Designing a minibinder against a DUF302 domain-containing protein

The target was a DUF302 domain-containing protein from Cyanophyceae.

Target sequence: MSYEEWHSAKSGYKSVLENIPRLGHTYLAHMPWLIDQIIESKYALIFFPGRSHMNLFIQPTFELDIDEHYWIVIHPKASWFTLHYCYLDGEDIFTYDEYKVVLKEVKNLLLKLMERLEQWKLENLPI

Starting binder: GLTLEEIMKELNKTDDPLGVFLFYIAFVKDEVDIEKEVDEEGGVTRYRATLDQIKELAEKGKVYARELYKSLL

A model of the two together, with the target as the first chain:
Amino acid sequence: MSYEEWHSAKSGYKSVLENIPRLGHTYLAHMPWLIDQIIESKYALIFFPGRSHMNLFIQPTFELDIDEHYWIVIHPKASWFTLHYCYLDGEDIFTYDEYKVVLKEVKNLLLKLMERLEQWKLENLPI
Amino acid sequence: GLTLEEIMKELNKTDDPLGVFLFYIAFVKDEVDIEKEVDEEGGVTRYRATLDQIKELAEKGKVYARELYKSLL
């Protein structure tokens, strides 16, 4: 199930790039490659993609529950990626850890954040 | 979606202040005036905001996007 969702997300970015070629000069152009890194990992079967605008969400379940879940957001910028590791700290304090990285660093950071999210999912959500 | 028309369409679609806030910090502002803790050695900055602050920043994001659109006409 989630494996097909990741391929659909990749196709969505490819479609945007085909329709708006100027975006090929931004880090949006690297999103299909980045999704391929997720597809090639165990995490494609564990997490689900979401999209808000041009940002990719990596979600612990098919539908994100912002009141209970942790999640990851990837923001492709002009010449870097901004990654956020997001959660509510208590009942009403939205907290996010912000990382700014270049292309050569993003895969290792993303794998590290997905490992952290997997651990959270195992400890907090039903199997 | 980076055109101003696409931006305004997405902002009008979301009633969720968090989604608008994440859009605002992703596309409109590189700096956000909320509580932060910088860990330079870890390469991470932790931000914290109340839900009321998120709502306020979301409204600024909508206003900013509209003003930017007008300035390009």
């Amino acid at each position: 199930m989630s494996y097909e969702e990741w391929h659909s997300a990749k196709s969505g970015y490819k479609s945007v790039l085909e329709n708006i070629p100027r975006l090929g000069h931004t880090y949006l152009a690297h999103m299909p490659w980045l999704i391929d890194q997720i597809i090639e990992s165990k995490y494609a079967l564990i997490f689900f993609p979401g999209r808000s605008h041009m940002n990719l969400f990596i979600q612990p379940t098919f539908e994100l529950d912002i009141d209970e879940h942790y999640w990851i957001v990837i923001h492709p910028k002009a010449s870097w990626f901004t990654l956020h590791y997001c959660y509510l700290d208590g009942e009403d304090i939205f907290t996010y850890d912000e990382y700014k990285v270049v292309l050569k660093e993003v895969k290792n950071l993303l794998l590290k954040l997905m490992e952290r999210l997997e651990q959270w999912k195992l400890e907090n959500l039903p199997i | 979606g980076l055109t101003l028309e696409e931006i305004m369409k997405e902002l009008n679609k979301t009633d969720d202040p968090l989604g608008v806030f994440l859009f605002y910090i992703a596309f409109v502002k590189d700096e956000v005036d909320i509580e932060k803790e910088v860990d330079e050695e870890g390469g991470v900055t932790r931000y914290r905001a109340t839900l009321d602050q998120i709502k306020e920043l979301a409204e600024k994001g909508k206003v900013y996007a509209r003003e930017l659109y007008k300035s390009l006409l």

All structures and effects on binding described here were computed, not measured.

1. E10Y and L11Y, in the binder's first helix, left the modelled interface about as good as before. Position 10 traded target H53 for G12 and a hydrogen bond to target R51. Where L11 had only grazed target H53, Y11 lay against target Y13, V16, H53 and M54. These extra contacts brought no net benefit, and the starting design was retained.

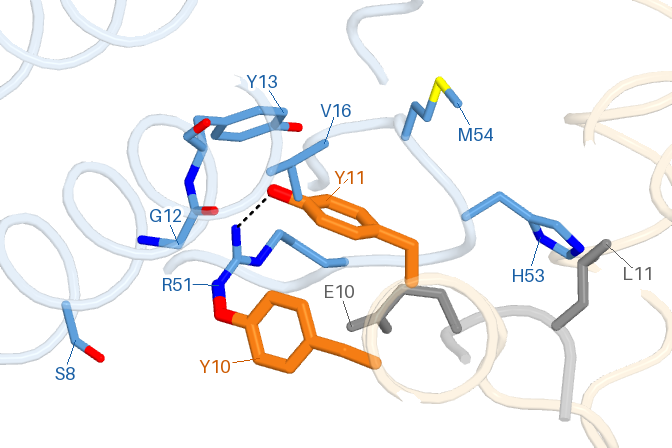
E10Y and L11Y near target V16, R51 and H53, with old side chains overlaid in gray, new ones orange and target residues blue. These views use one predicted model apiece and draw its polar contacts as dashes; the text counts only contacts that most of the models share.

2. With F21I in helix 2 and A49R in strand 2, the modelled interface deteriorated sharply, and the binder could not be placed reliably. F21 had rested on target F94 and Y96, while A49 had paired with the backbone of F94. Lost aromatic packing or crowding by arginine could be responsible.

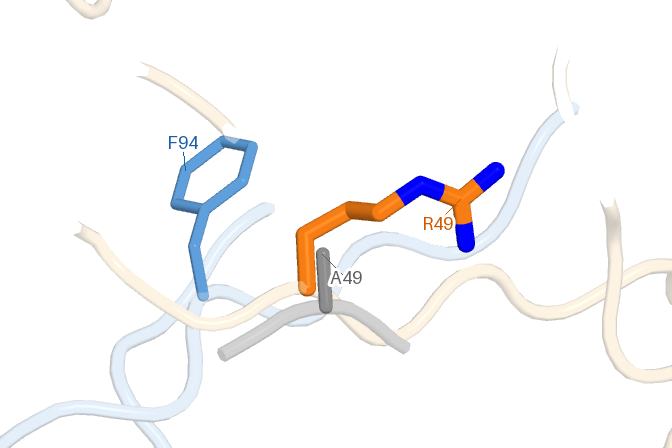
A49R beside target F94.

3. The loop substitution K13V improved the modelled interface and was kept. Lysine had lacked a stable partner, whereas valine lay against target H53, suggesting that a compact nonpolar group suited that ring. The binder also shifted: its E10 gained hydrogen bonds to target S15 and V16, while its I34 drew away from target Y96.

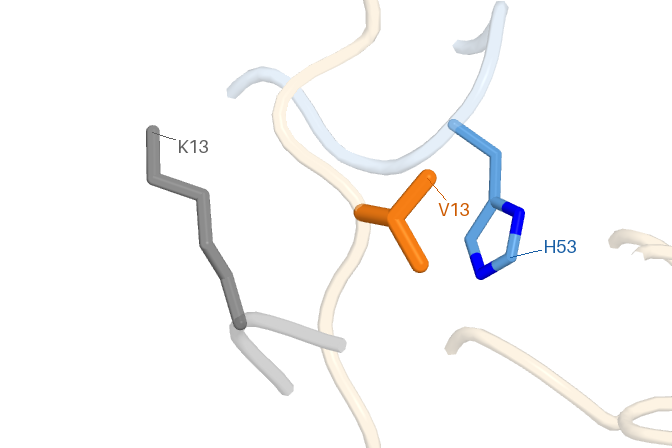
K13V beside target H53, with the old binder overlaid on the new pose.

4. L22G in helix 2 and R48W in strand 2 made the modelled interface deteriorate severely, leaving no dependable pose. L22 had touched target F94, and R48 had lain across target I93 and T95 with a salt bridge to D89. Glycine removes packing and destabilizes helices, and tryptophan cannot form salt bridges, so either may have contributed.

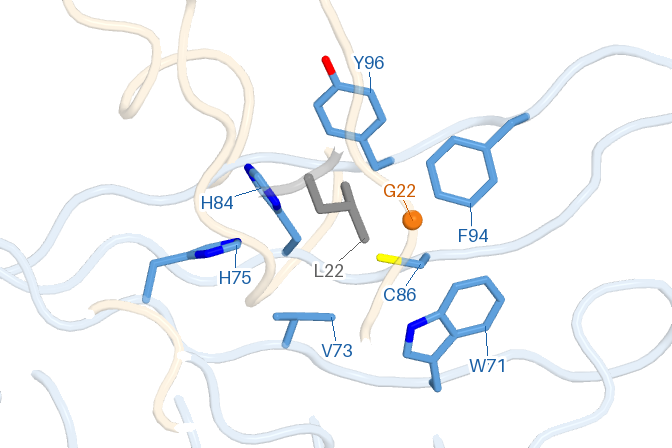
L22G overlaid on the earlier pose, near target W71, C86 and F94.

5. The candidate carrying L11D and S71Y showed a large deterioration of the modelled interface, and its placement was uncertain. L11 had nestled among target V16, H53 and M54, while the backbone of S71, in helix 3, had hydrogen-bonded to target R22. Burying a charge at position 11 was a plausible cause, though it was not tested alone.

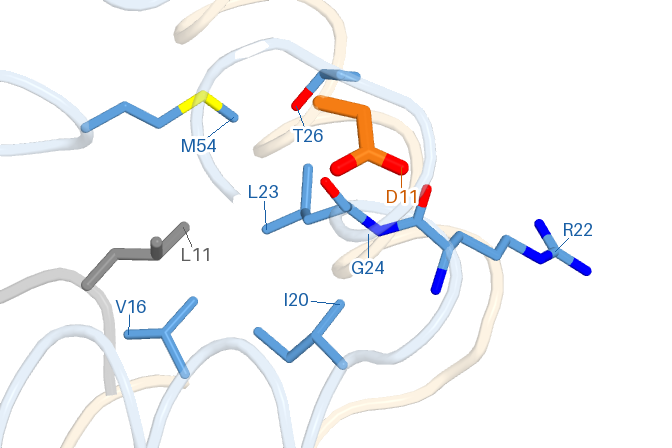
L11D overlaid on the earlier pose, near target V16, I20 and M54.

6. After R46K and A49M, both in strand 2, the modelled interface deteriorated. Lysine kept arginine's contacts with target Y87 and T95 but lost the salt bridge to D97. Methionine preserved the backbone bond to target F94 and added no packing. The missing charge pair may have mattered, but methionine's share was unknown.

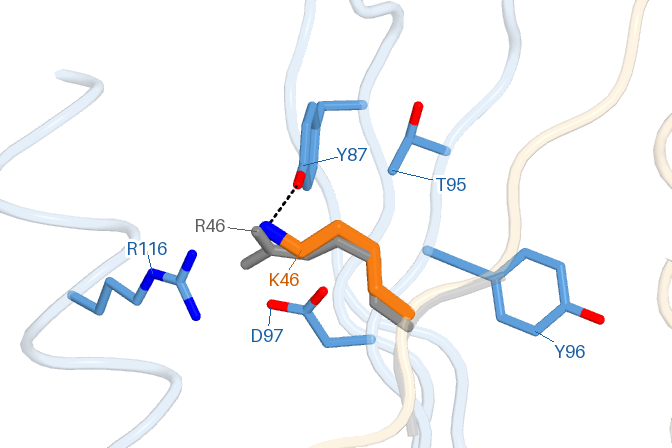
R46K near target Y87, T95 and D97.

7. I25V in helix 2 and I34L in a loop improved the modelled interface, and both were carried forward. Valine gave up target H84 but stayed on Y96, while leucine settled against that same tyrosine, which I34 had scarcely reached. Binder L11 also gained target I20. The pair may have fitted around the tyrosine ring more comfortably.

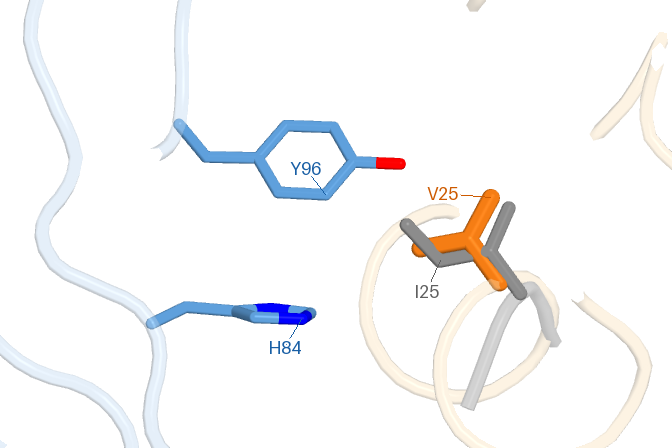
I25V near target H84 and Y96.

8. The loop substitutions N12G and T14S made little difference to the modelled interface and were not kept. Position 12 exchanged a hydrogen bond to the backbone of target R51 for one to H53, and position 14 lost its bond to target S52. Binder L11 gained a backbone bond while E10 lost contacts, so the changes perhaps cancelled.

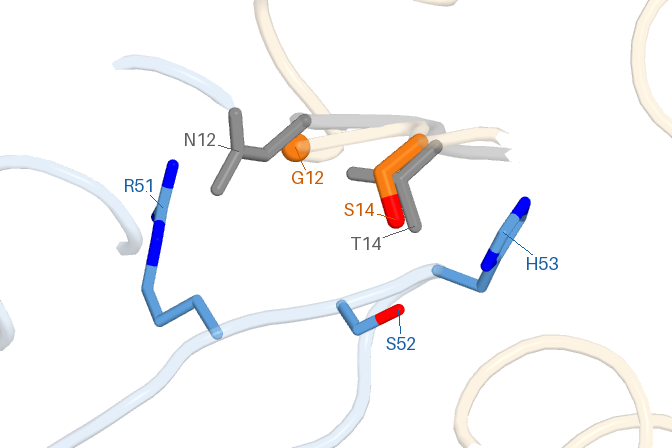
N12G and T14S beside target R51, S52 and H53.

9. With F27E in helix 2 and L51R in helix 3, the modelled interface improved, giving a new best design so far. Both old side chains had been nonpolar groups against charged ones, target K77 and D92 respectively. Now E27 formed a salt bridge with K77, and binder R51 with target D67 and D92. Charge matching probably explained the gain, although neither substitution was isolated.

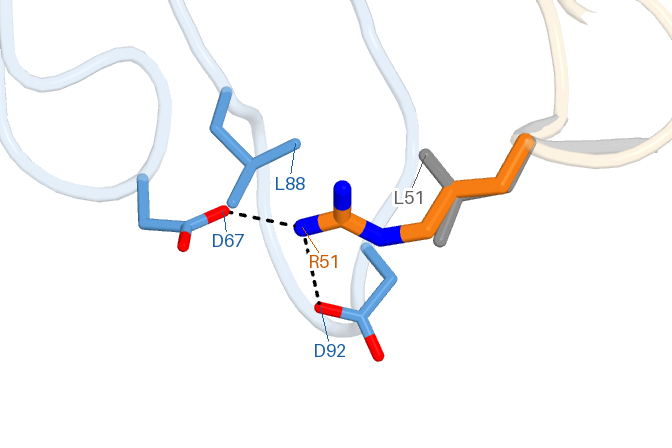
L51R near target D67 and D92.

10. E10Q left the modelled interface essentially level, and glutamate stayed. Glutamine touched less of the target helix but preserved the hydrogen bonds to target S15 and N19. This suggested that the position did not need a negative charge.

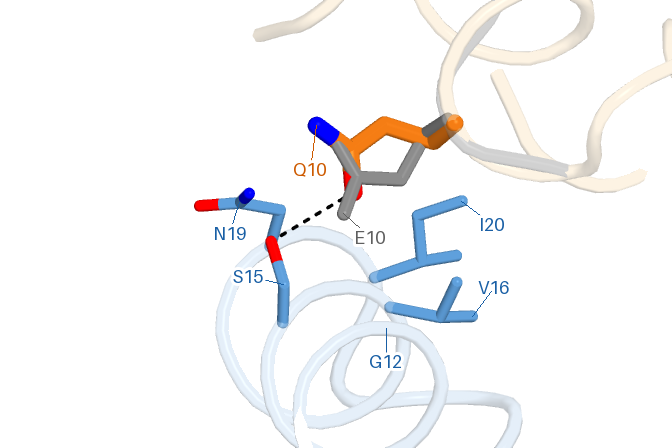
E10Q near target S15, V16 and N19.

11. Pairing E10T with G43F in strand 2 caused the modelled interface to deteriorate. The shorter threonine still touched target V16 and I20 but lost the hydrogen bonds to S15 and N19. G43 had skimmed target E98 and Y99, and phenylalanine found no lasting partner. Either the lost bonds or the unused bulk could have been costly.

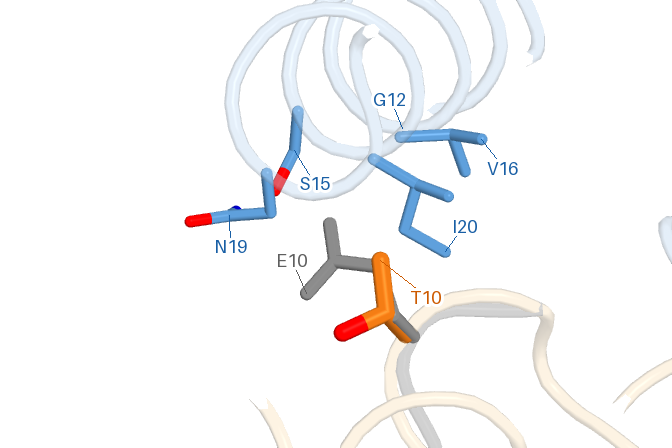
E10T near target S15, V16, N19 and I20.

12. A26R in helix 2 and R48D brought a steep deterioration of the modelled interface. Arginine retained alanine's contact with target H75 but put a positive charge beside target K77. Aspartate forfeited the salt bridge to target D89, despite hydrogen-bonding to T95. Both new charges appeared poorly matched to their surroundings.

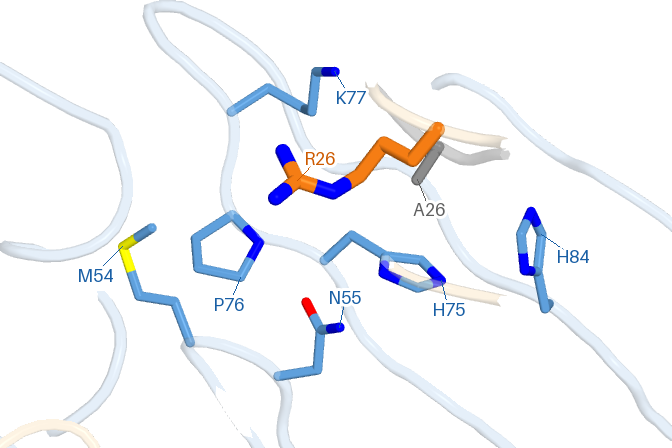
A26R near target H75 and K77.

13. When L34H accompanied R46K, the modelled interface deteriorated. Histidine lost leucine's hold on target Y96. Lysine this time kept the salt bridge to target D97 but lost Y87 and T95. In both candidates containing it, lysine reproduced only part of arginine's contacts, perhaps because its smaller charged group cannot reach as many partners.

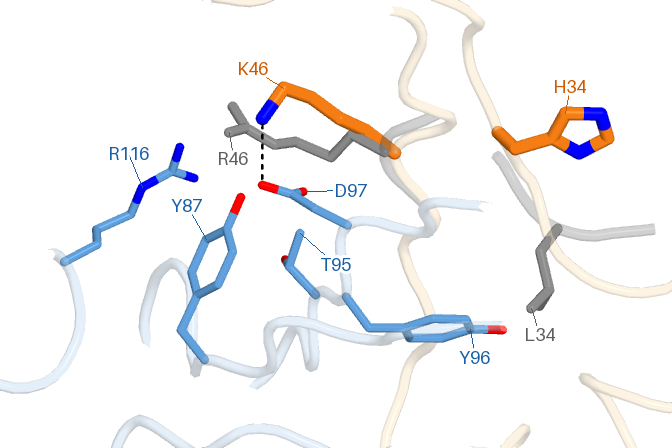
L34H and R46K near target Y87, Y96 and D97.

14. A26P with G43L made the modelled interface deteriorate. Proline lost alanine's contact with target H75 and its backbone bond to K77, and may have strained helix 2. Leucine at position 43, like phenylalanine earlier, made no consistent contact with the target.

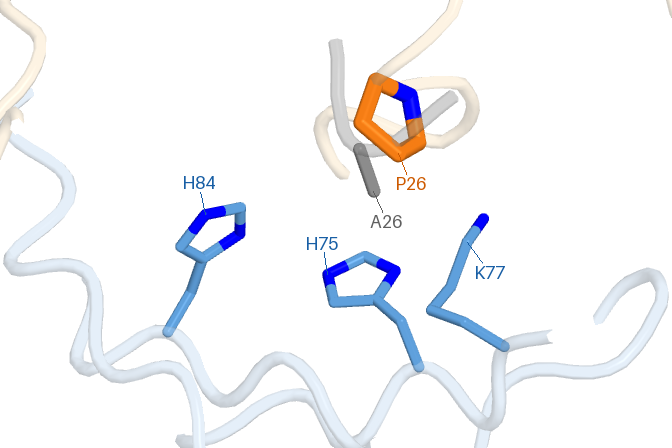
A26P near target H75, K77 and H84.

15. With V13E in the loop and Y47N in strand 2, the modelled interface deteriorated. Glutamate abandoned valine's contact with target H53, much as lysine had found no partner there. Asparagine maintained backbone pairing and packing with target Y96 but no longer reached E98. Reduced packing at either site was a reasonable explanation.

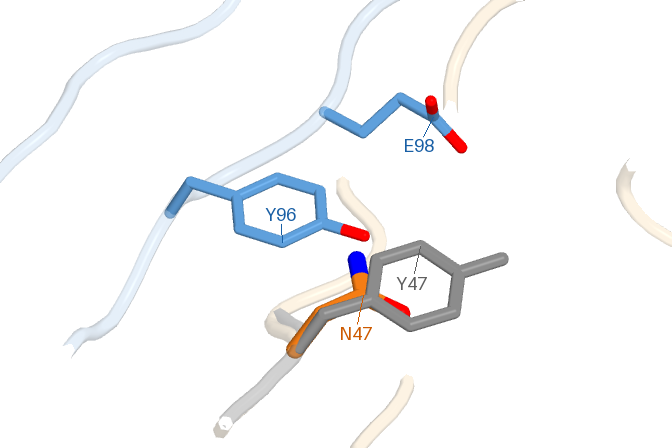
Y47N beside target Y96 and E98.

16. L18M and G19R, neighbours in helix 2, improved the modelled interface and were adopted. Methionine occupied leucine's hydrophobic patch of target I66, W71 and F94. Arginine lay against target S52 and F57, which glycine had hardly reached, and binder L22 gained target W71. Since arginine formed no salt bridge, fuller packing was the likelier benefit.

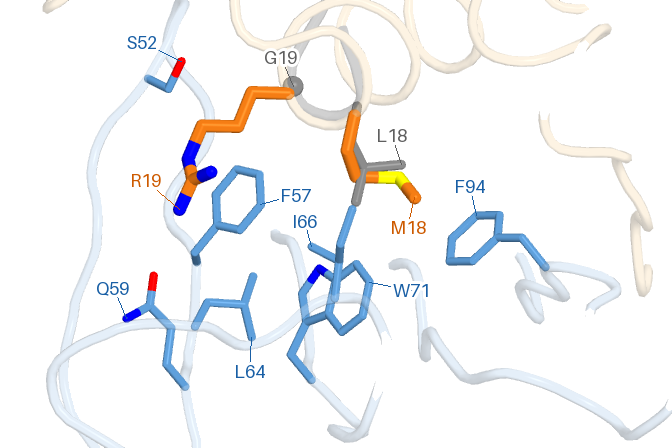
L18M and G19R near target S52, F57, I66, W71 and F94.

17. Under I7L in helix 1 and R51W in helix 3, the modelled interface held roughly steady, and neither was kept. Position 7 still touched target I20. Tryptophan exchanged the salt bridges to target D67 and D92 for contact with I66, so hydrophobic packing may have compensated for the lost charge pairs.

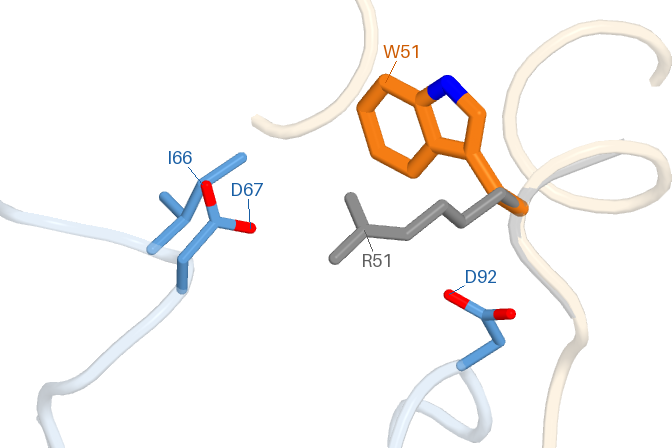
Binder R51W near target I66, D67 and D92.

The best design overall was candidate 16, which carried K13V, L18M, G19R, I25V, F27E, I34L and L51R. Its modelled interface was greatly improved over that of the start.

Final binder: GLTLEEIMKELNVTDDPMRVFLFYVAEVKDEVDLEKEVDEEGGVTRYRATRDQIKELAEKGKVYARELYKSLL

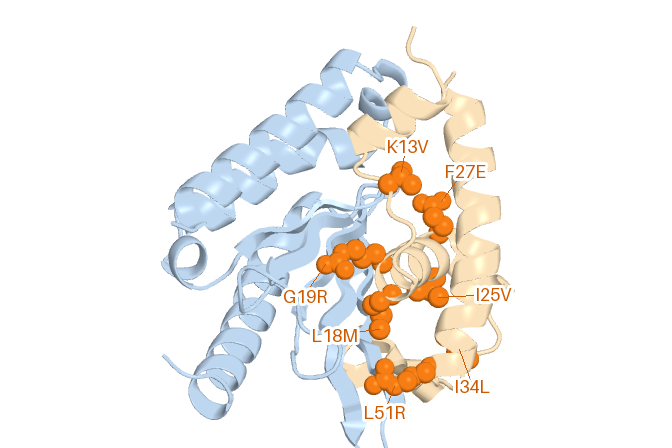
The final complex, with the target pale blue, the binder pale orange and side chains that differ from the start as orange spheres.

The predictions favored a hydrophobic centre, with binder M18, F21, L22, V25 and L34 covering the surface around target W71, F94 and Y96, and a long side chain at 19 reaching target F57. Alongside it, binder residues 45, 47 and 49 paired with the target backbone at E98, Y96 and F94. Near target H53, nonpolar residues suited binder positions 11 and 13, while position 10 suited glutamate or glutamine, long enough to hydrogen-bond to target S15 and N19.

Around this centre, the predictions favored complementary charges: binder E27 facing target K77, and arginines at 46, 48 and 51 facing target D97, D89 and the D67/D92 pair, although tryptophan was tolerated at 51. They disfavored candidates with smaller residues at binder positions 21, 22 or 47, charge at 11 or 13, arginine or proline at 26, histidine at 34, bulk at 43, or replacements for R46 and R48. Most of these substitutions came in pairs, so the preferences of individual positions remained inferences.